# Substitutions in a minibinder against a C-type lectin domain-containing protein

The target is a C-type lectin domain-containing protein from Cyprinodontoidei.

Target sequence: MTAEAVPVPDFNNSADAPACPSGWTRFGSRCFIFYYDHKSWSDAEDFCISVGGNLASIHSYEENSFLSDMVKRATGLHQVTWAGGYDGITHNRWRWSDGSAFKYSHFAPRKPDNYGNAEDCLEINYQGKVNQWNDYYCYYRRPFICAKNL

Starting binder sequence: DIANEPLNPAEEAEIYRLLPRVRARVNEALDEAGLGLSDRDRIRILQEAYARLHEAILAKRRAQ

Computed backbone of the complex, before any changes:
């Protein structure tokens, strides 16, 4: 018997609600999938686009917790993982690659530090901690989460 | 593939000093070229330059 990751509770089970594609897990109005393959942030974003999504934006503490737990279920650890946040043009002007508003944040203490004023990308599970974000060099390869709307 | 090979502390200090200069020079050239690149296209170009710099620092270590 194989076990699939159990979706986080979906409070909208109406007959008109579309389902997430096979392999994707629903949270609220979006579908998410974790890829263990290690890619640079830009390559991960390209891959997410190729499967109909973007690197995951994060809009609440509860959504962040869901994503952190998804990574732990897939890998056994709260492993550092690319999400869709980037600050590549202007210092301290974070954006989501899917174009949604960047209003929620949960950077670790003293982060983002934008050390070296270099291009930075957002990773979750910093220091193995749930809901803890860090800014890091986008060329490093990490596993990643794609998201798309229902 | 070598972008994830760790740098030692002295090498990290070196790349930290160099990255802002590389960013400034590449962005200046791209601005002058007027290509209308998106933010993500610029990030990809900068990311490739940073990865090549990382490789160069590792190559310097190996030559010593």
């Amino acid at each position: 018997m194989t076990a699939e990751a159990v979706p986080v509770p979906d409070f909208n089970n109406s007959a008109d609600a579309p389902a997430c594609p096979s392999g994707w897990t629903r949270f609220g109005s979006r579908c998410f999938i974790f890829y263990y393959d290690h890619k640079s942030w830009s390559d991960a974003e390209d891959f997410c686009i190729s499967v109909g999504g973007n690197l995951a934006s994060i809009h609440s503490y509860e959504e962040n917790s869901f994503l952190s737990d998804m990574v732990k279920r897939a890998t056994g650890l709260h492993q550092v993982t690319w999400a869709g946040g980037y600050d590549g043009i202007t210092h301290n002007r974070w954006r989501w690659s899917d174009g949604s508003a960047f209003k929620y944040s949960h950077f670790a203490p003293r982060k983002p530090d934008n050390y070296g004023n270099a291009e930075d990308c957002l990773e979750i599970n910093y220091q193995g901690k749930v809901n803890q974000w860090n800014d890091y060099y986008c060329y490093y390869r990490r596993p990643f989460i794609c998201a798309k709307n229902l | 593939d070598i972008a994830n090979e760790p740098l030692n502390p002295a090498e990290e200090a070196e790349i930290y000093r160099l990255l802002p200069r590389v960013r400034a020079r590449v962005n200046e050239a791209l601005d002058e070229a007027g290509l209308g690149l998106s933010d993500r296209d610029r990030i990809r170009i900068l990311q490739e330059a940073y990865a090549r710099l990382h490789e160069a620092i590792l190559a310097k270590r190996r030559a010593q």

All structures here are modelled, and every effect on binding is a prediction rather than a measurement.

## 1. Design I43Y

The I43Y substitution compromises predicted affinity for the target. In the starting binder, I43 on helix 2 rests against target Y86; with tyrosine, the binder cannot be placed reliably. The rigid ring may be too bulky for this site. The starting sequence remains the baseline.

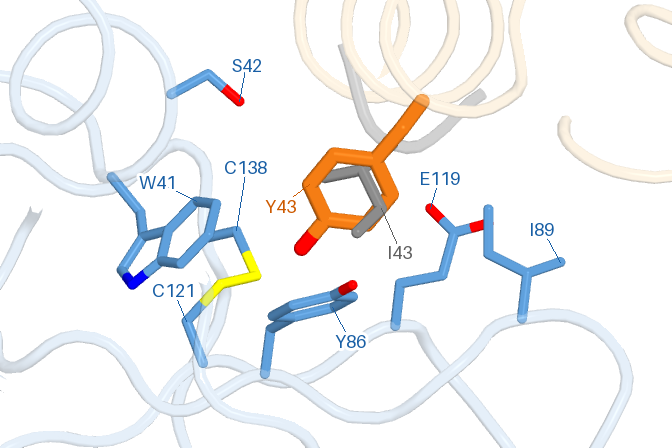
I43Y near target W41, Y86 and I89, with the old side chain gray, the new one orange and target residues blue. The close-ups each come from a single predicted structure, whose polar contacts are dashed; the discussion ignores those that don't recur across predictions.

## 2. Design Y16H/N27E/I43M

After Y16H/N27E/I43M, predicted binding improves. Binder M43 keeps the contact with target Y86 and also reaches W41, plausibly because a flexible, unbranched chain adapts to both rings. On helix 1, Y16 only grazes target G116, whereas H16 lies against target Y115. Binder position 27 has no stable contact in either form. The gain cannot be assigned to one substitution here, and all three enter the baseline.

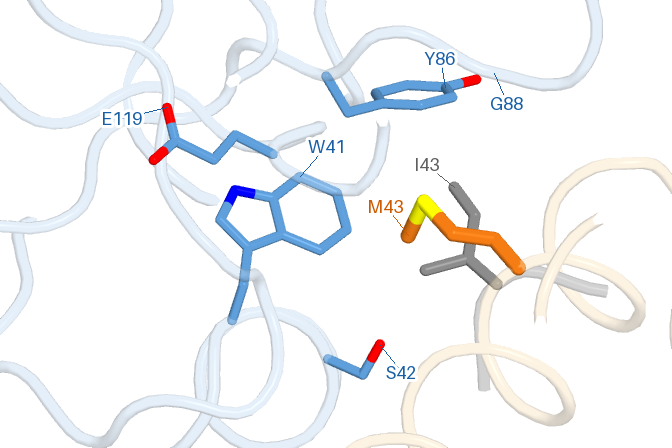
I43M with target W41, S42 and Y86.

## 3. Design R40H

If R40H is made, the binder is expected to bind far worse. R40, on helix 2, lies against target W41 and Y86 and forms a salt bridge with E45. The variant has no dependable pose. Histidine, shorter and mostly uncharged, probably cannot replace those interactions in this arrangement, and the baseline keeps R40.

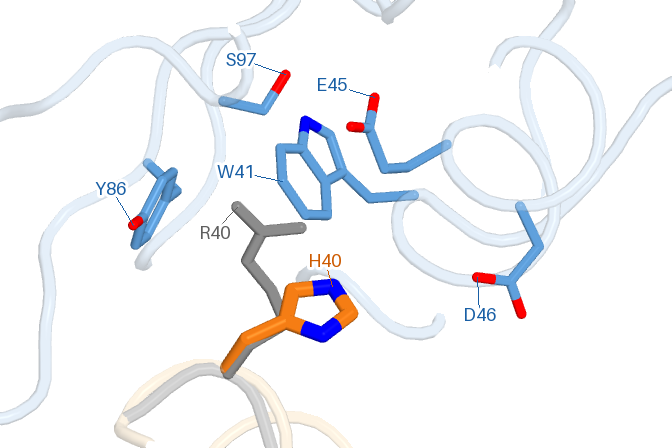
R40H with target W41, E45 and Y86.

## 4. Design N4W/Y50W/A51Q

Carrying N4W/Y50W/A51Q, the binder is predicted to attach less firmly. In its N-terminal loop, W4 still meets target Y140 and R141 but lacks the asparagine's hydrogen bond to the R141 backbone. On helix 2, W50 keeps the tyrosine's contacts with target A118 and Y139, while Q51 only brushes Y139, against which alanine sits closely.

Binder Q47 also trades hydrogen bonds to the backbone of target C138 and Y139 for one to S42, and binder D39 stops packing against target I89. These losses may outweigh any benefit of larger side chains. The baseline stands.

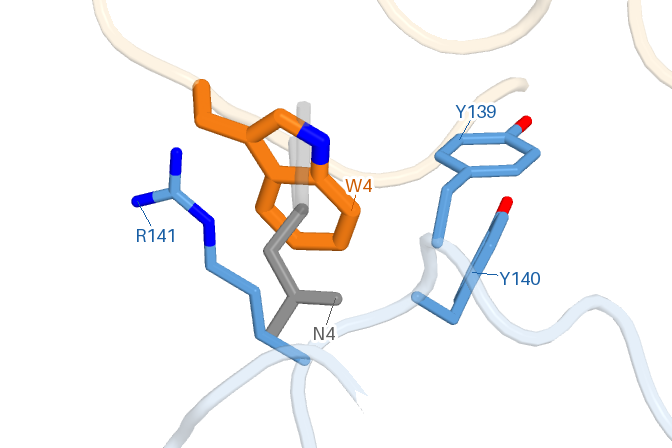
N4W with target Y139, Y140 and R141, the old binder superposed on the new pose.

## 5. Design I2M/E27N/R40H

The I2M/E27N/R40H variant is computed to reduce affinity. Binder positions 2 and 27 make no lasting contact before or after. H40 gives up the arginine's hold on target W41, Y86 and E45 and finds no replacement, making it the likeliest cause. None of the substitutions is kept.

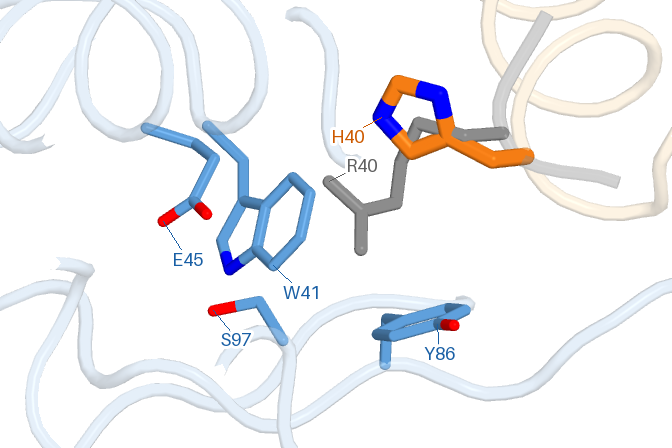
R40H with target W41, E45, Y86 and S97.

## 6. Design I15Y/E27N/L58V

The I15Y/E27N/L58V substitutions boost predicted affinity. On helix 1, I15 hardly reaches target Y139, whereas Y15 lies against both Y137 and Y139, suggesting that a ring suits this aromatic patch. The restored binder N27 hydrogen-bonds to the backbone of target G88, where E27 has no stable partner. Binder position 58 stays out of steady contact.

The pose also shifts. Binder L7 meets target Y139, and binder E12 contacts target Y137 and hydrogen-bonds to Y139. Meanwhile, binder L19 leaves target Y137, and binder Q47 loses its bonds to the target backbone. Credit belongs to the combination, which becomes the baseline.

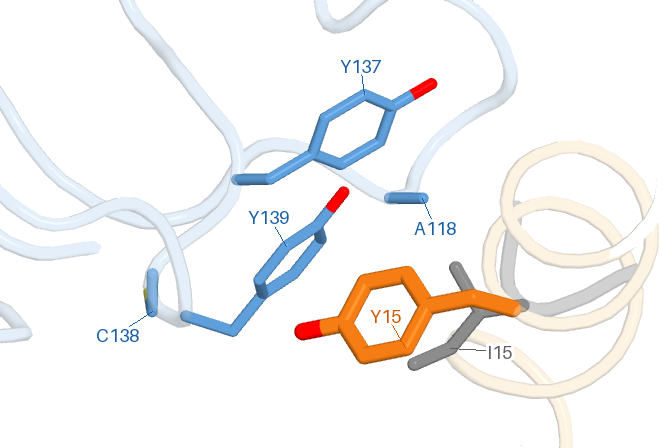
I15Y with target Y137 and Y139, the old binder superposed on the new pose.

## 7. Design R40H

After R40H on this baseline, modelled binding improves. In the shifted pose, binder R40 no longer forms its salt bridge and merely skims target N54, Y86 and S97. H40 hydrogen-bonds to target E45 and sits against S97. The contrast with designs 3 and 5 probably reflects the pose: arginine now has little to lose, and a compact polar ring can reach a partner. H40 joins the baseline.

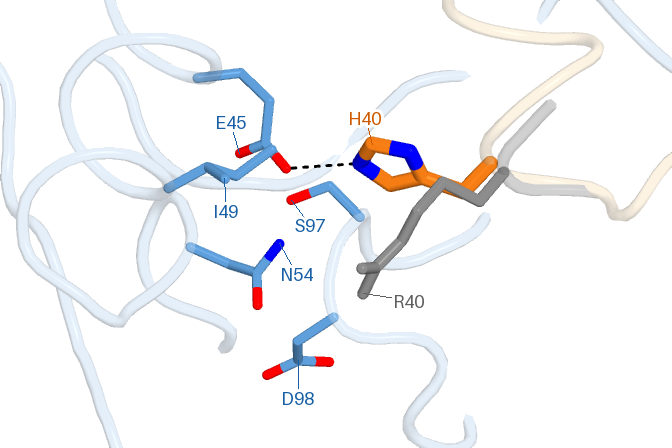
R40H with target E45, N54 and S97.

## 8. Design H40F

If H40F is made, the binder is predicted to bind much worse. F40 contacts target W41 and Y86 instead of E45 and S97, and its ring cannot supply histidine's hydrogen bond. The pose moves: binder D1 and N4 gain polar interactions with target R141, but binder L7 and E12 lose contacts around target Y137 and Y139. H40, which is retained, may therefore help orient the whole binder.

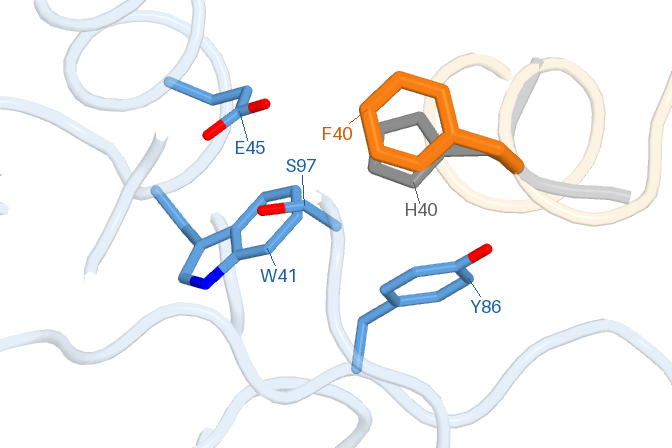
H40F with target W41, E45, Y86 and S97, the old binder superposed on the new pose.

## 9. Design P6D/R44N/Q47A

Carrying P6D/R44N/Q47A, the binder is expected to attach less firmly. D6, in the binder's loop, gains a hydrogen bond to target Y140, and binder N44 gains one to target D46, which R44 scarcely touches. However, Q47 on helix 2 spans target W41, S42 and C138, while A47 reaches only S42. Binder E12 also exchanges its bonds to target Y139 and Y140 for one to Y137. The new bonds apparently fail to compensate, and the baseline is unchanged.

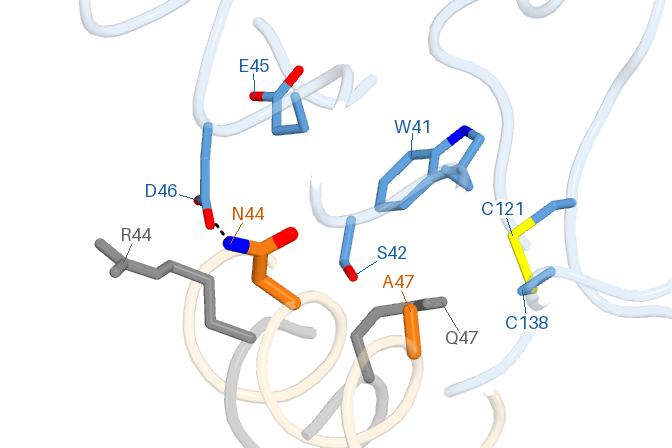
Q47A and R44N with target W41, S42, D46 and C138.

## 10. Design M43I

The M43I reversion is predicted to be an affinity-reducing change. Both side chains contact target W41 and Y86, and binder N27 even gains a bond to the backbone of target I89, so the contacts do not explain the decline. The comparison does isolate a preference for methionine, which stays.

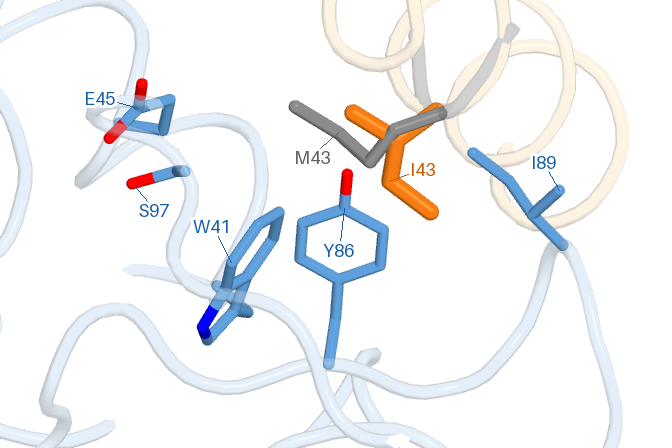
M43I with target W41, Y86 and I89.

## 11. Design Y15F/A33I/M43K

The Y15F/A33I/M43K substitutions severely compromise predicted affinity. Binder F15 still meets target Y137 and Y139, and binder position 33 has no stable contact either way. K43 abandons the methionine's packing against target W41 and Y86 for a hydrogen bond to the D87 backbone. The pose shifts, costing binder L7 and E12 contacts with the target tyrosines. A charge may suit the aromatic site poorly, although its effect is not isolated. The baseline stands.

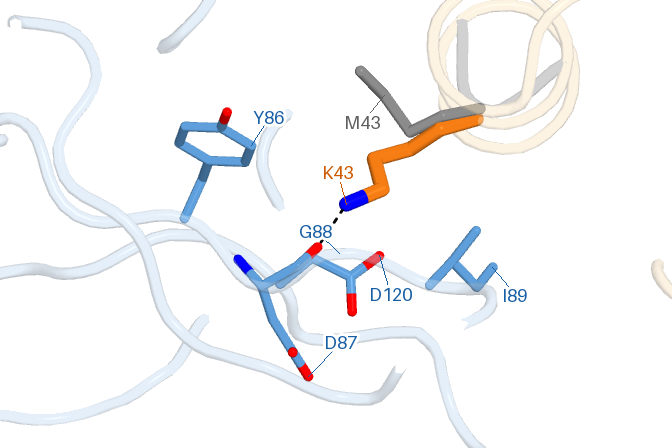
M43K with target Y86, D87 and G88, the old binder superposed on the new pose.

## 12. Design L7M

After L7M, predicted binding deteriorates. Either loop residue rests against target Y139, but with methionine, binder E12 loses its hydrogen bond and packing with target Y140. Leucine may help position the neighbouring start of helix 1, and it is kept.

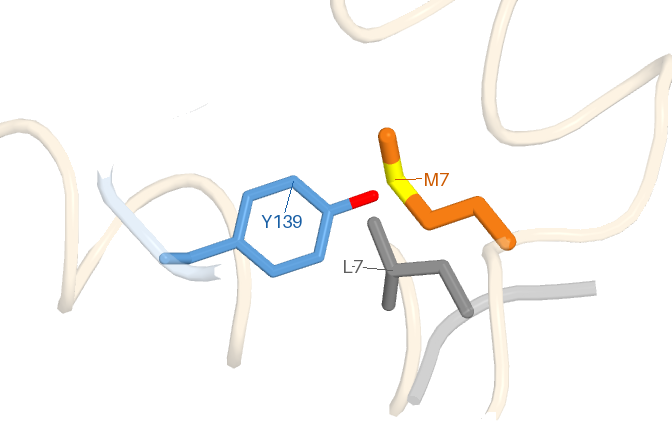
L7M with target Y139.

## 13. Design L46F

If L46F is made, the binder is expected to bind far worse. L46, on helix 2, fits against the target loop at G88 and I89, and the variant yields no trustworthy pose. Packing against glycine means a close approach to the backbone, which may leave no room for a phenyl ring. L46 is retained.

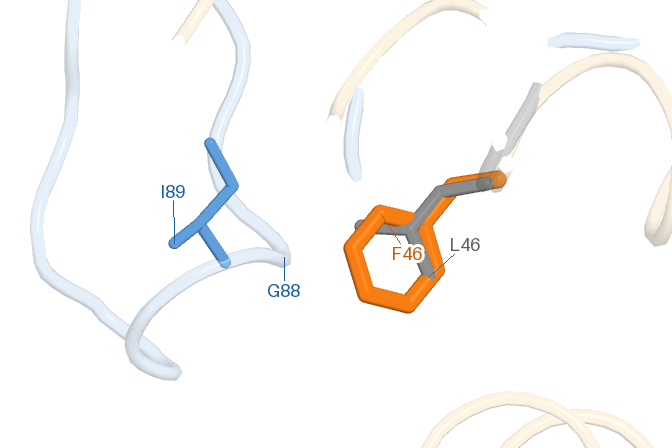
L46F with target G88 and I89, the variant superposed on the earlier design's pose.

## 14. Design L7F

Carrying L7F, the binder is predicted to attach less firmly. F7 preserves the contact with target Y139, but binder E12 loses its hydrogen bonds to target Y139 and Y140 and bonds to Y137 instead. As with methionine, the cost seems to arise through E12, so hydrophobicity alone appears insufficient at position 7. The baseline keeps leucine.

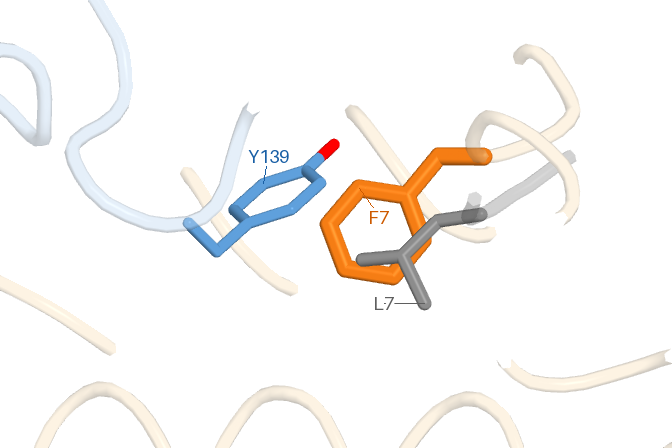
L7F with target Y139.

## 15. Design E12L/Y15F/R23N

The E12L/Y15F/R23N variant is computed to reduce affinity sharply. No reliable complex emerges, so only the baseline contacts offer clues. Binder E12 hydrogen-bonds to target Y139 and Y140, and binder Y15 lies against target Y137 and Y139. Binder R23 forms a salt bridge with target D120 and bonds to the N117 backbone. Removing these charges and a hydroxyl from helix 1 plausibly undoes its anchoring, though each substitution's share is unknown. None is kept.

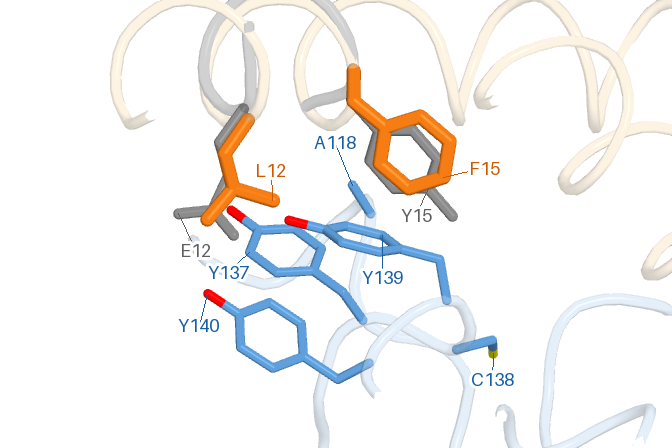
Y15F and E12L with target Y137, Y139 and Y140, the variant superposed on the earlier design's pose.

## 16. Design H54Y

The H54Y substitution leaves predicted affinity about the same. Either ring on helix 2 rests against target Y139, suggesting some tolerance here, although binder E12 loses its packing against target Y140. With no clear gain, the baseline keeps H54.

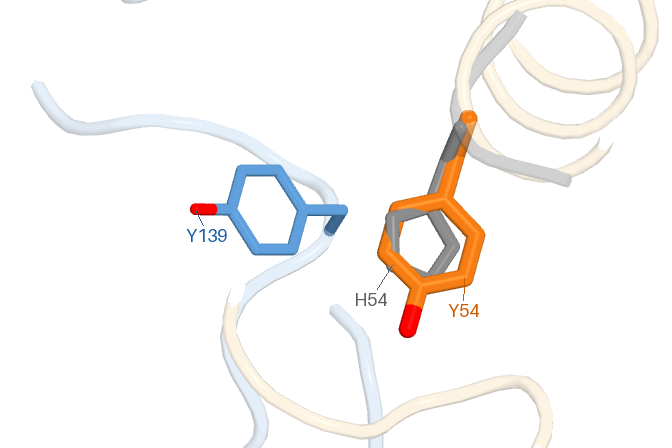
H54Y with target Y139.

## 17. Design E12F

After E12F, modelled binding deteriorates greatly. Binder F12 still touches target Y137 but loses the glutamate's hydrogen bonds to Y139 and Y140 and its packing against Y140. Binder R23 and N27 also rearrange around target G88. Together with design 15, this suggests that the target tyrosines need a hydrogen-bonding partner at this position. E12 stays.

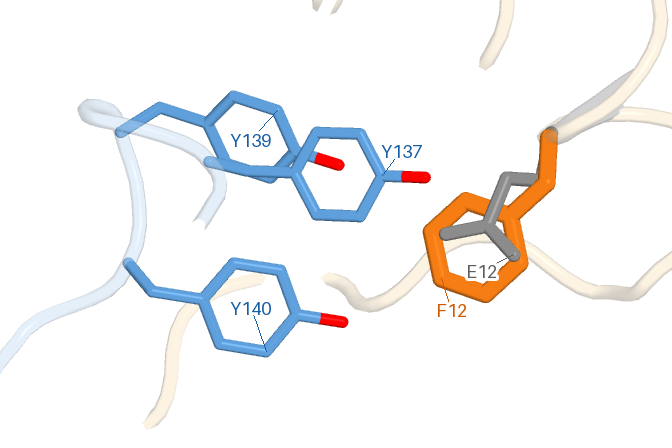
E12F with target Y137, Y139 and Y140, the old binder superposed on the new pose.

## 18. Design N4H/L46P/Q47R

If N4H/L46P/Q47R is made, the binder is predicted to bind far worse. In the baseline, N4 contacts target R141, L46 contacts target G88 and I89, and Q47 contacts target W41, S42 and C138. The variant's placement is uncertain. Proline may distort helix 2 and arginine may crowd the glutamine's site, but these effects cannot be separated. The baseline is unchanged.

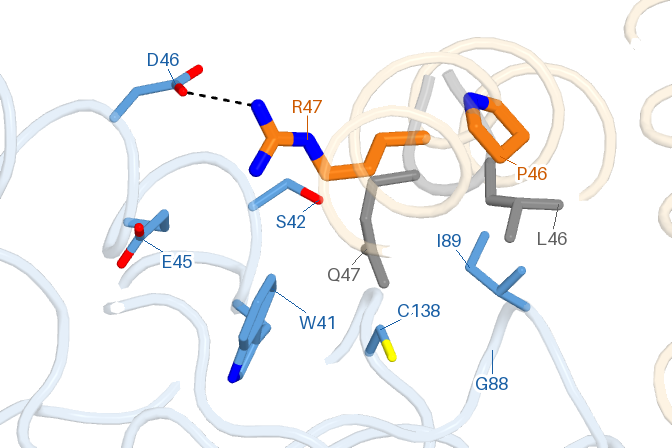
Q47R and L46P with target W41, S42, G88, I89 and C138.

## The best design and what the target favors

Design 7 is the best overall, with a confidently modelled interface and far better predicted binding than the start. It carries I15Y/Y16H/R40H/I43M/L58V, position 27 having returned to asparagine.

Final binder sequence: DIANEPLNPAEEAEYHRLLPRVRARVNEALDEAGLGLSDHDRMRILQEAYARLHEAIVAKRRAQ

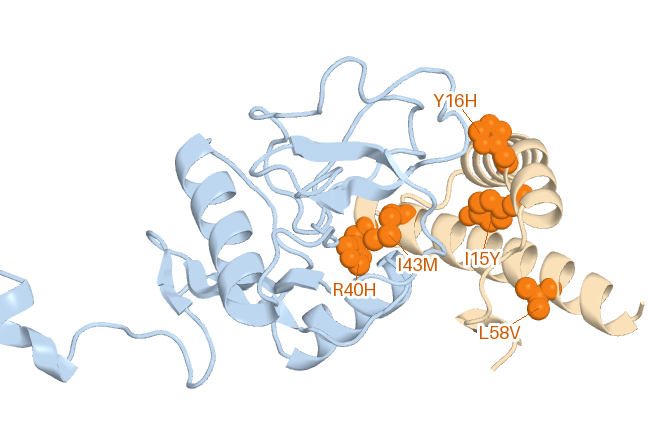
The final complex, with the target pale blue, the binder pale orange and side chains that differ from the start as orange spheres.

Against target Y137, Y139 and Y140, the predictions favor a mixture of packing and hydrogen bonding. The binder supplies leucine at 7, glutamate at 12, tyrosine at 15, histidine at 16 and either histidine or tyrosine at 54, although the choices at 15 and 16 are supported only in combinations. Further along helix 1, R23 pairs with target D120, and binder N27 bonds to the backbone of target G88.

On helix 2, the predictions favor flexible, nonpolar methionine at 43 against target W41 and Y86, and leucine at 46 against target G88 and I89. The best model also retains binder Q47 across target W41, S42 and C138, and binder D39 in a salt bridge with target R95. Position 40 does best as a polar partner for target E45: arginine in the original pose, histidine in the shifted one.

The predictions disfavor tyrosine at binder position 43, phenylalanine at 40 or 46, nonpolar residues at 12, and replacements at 7 that disturb E12. Lysine at 43 and proline at 46 are also suspect, though seen only alongside other substitutions.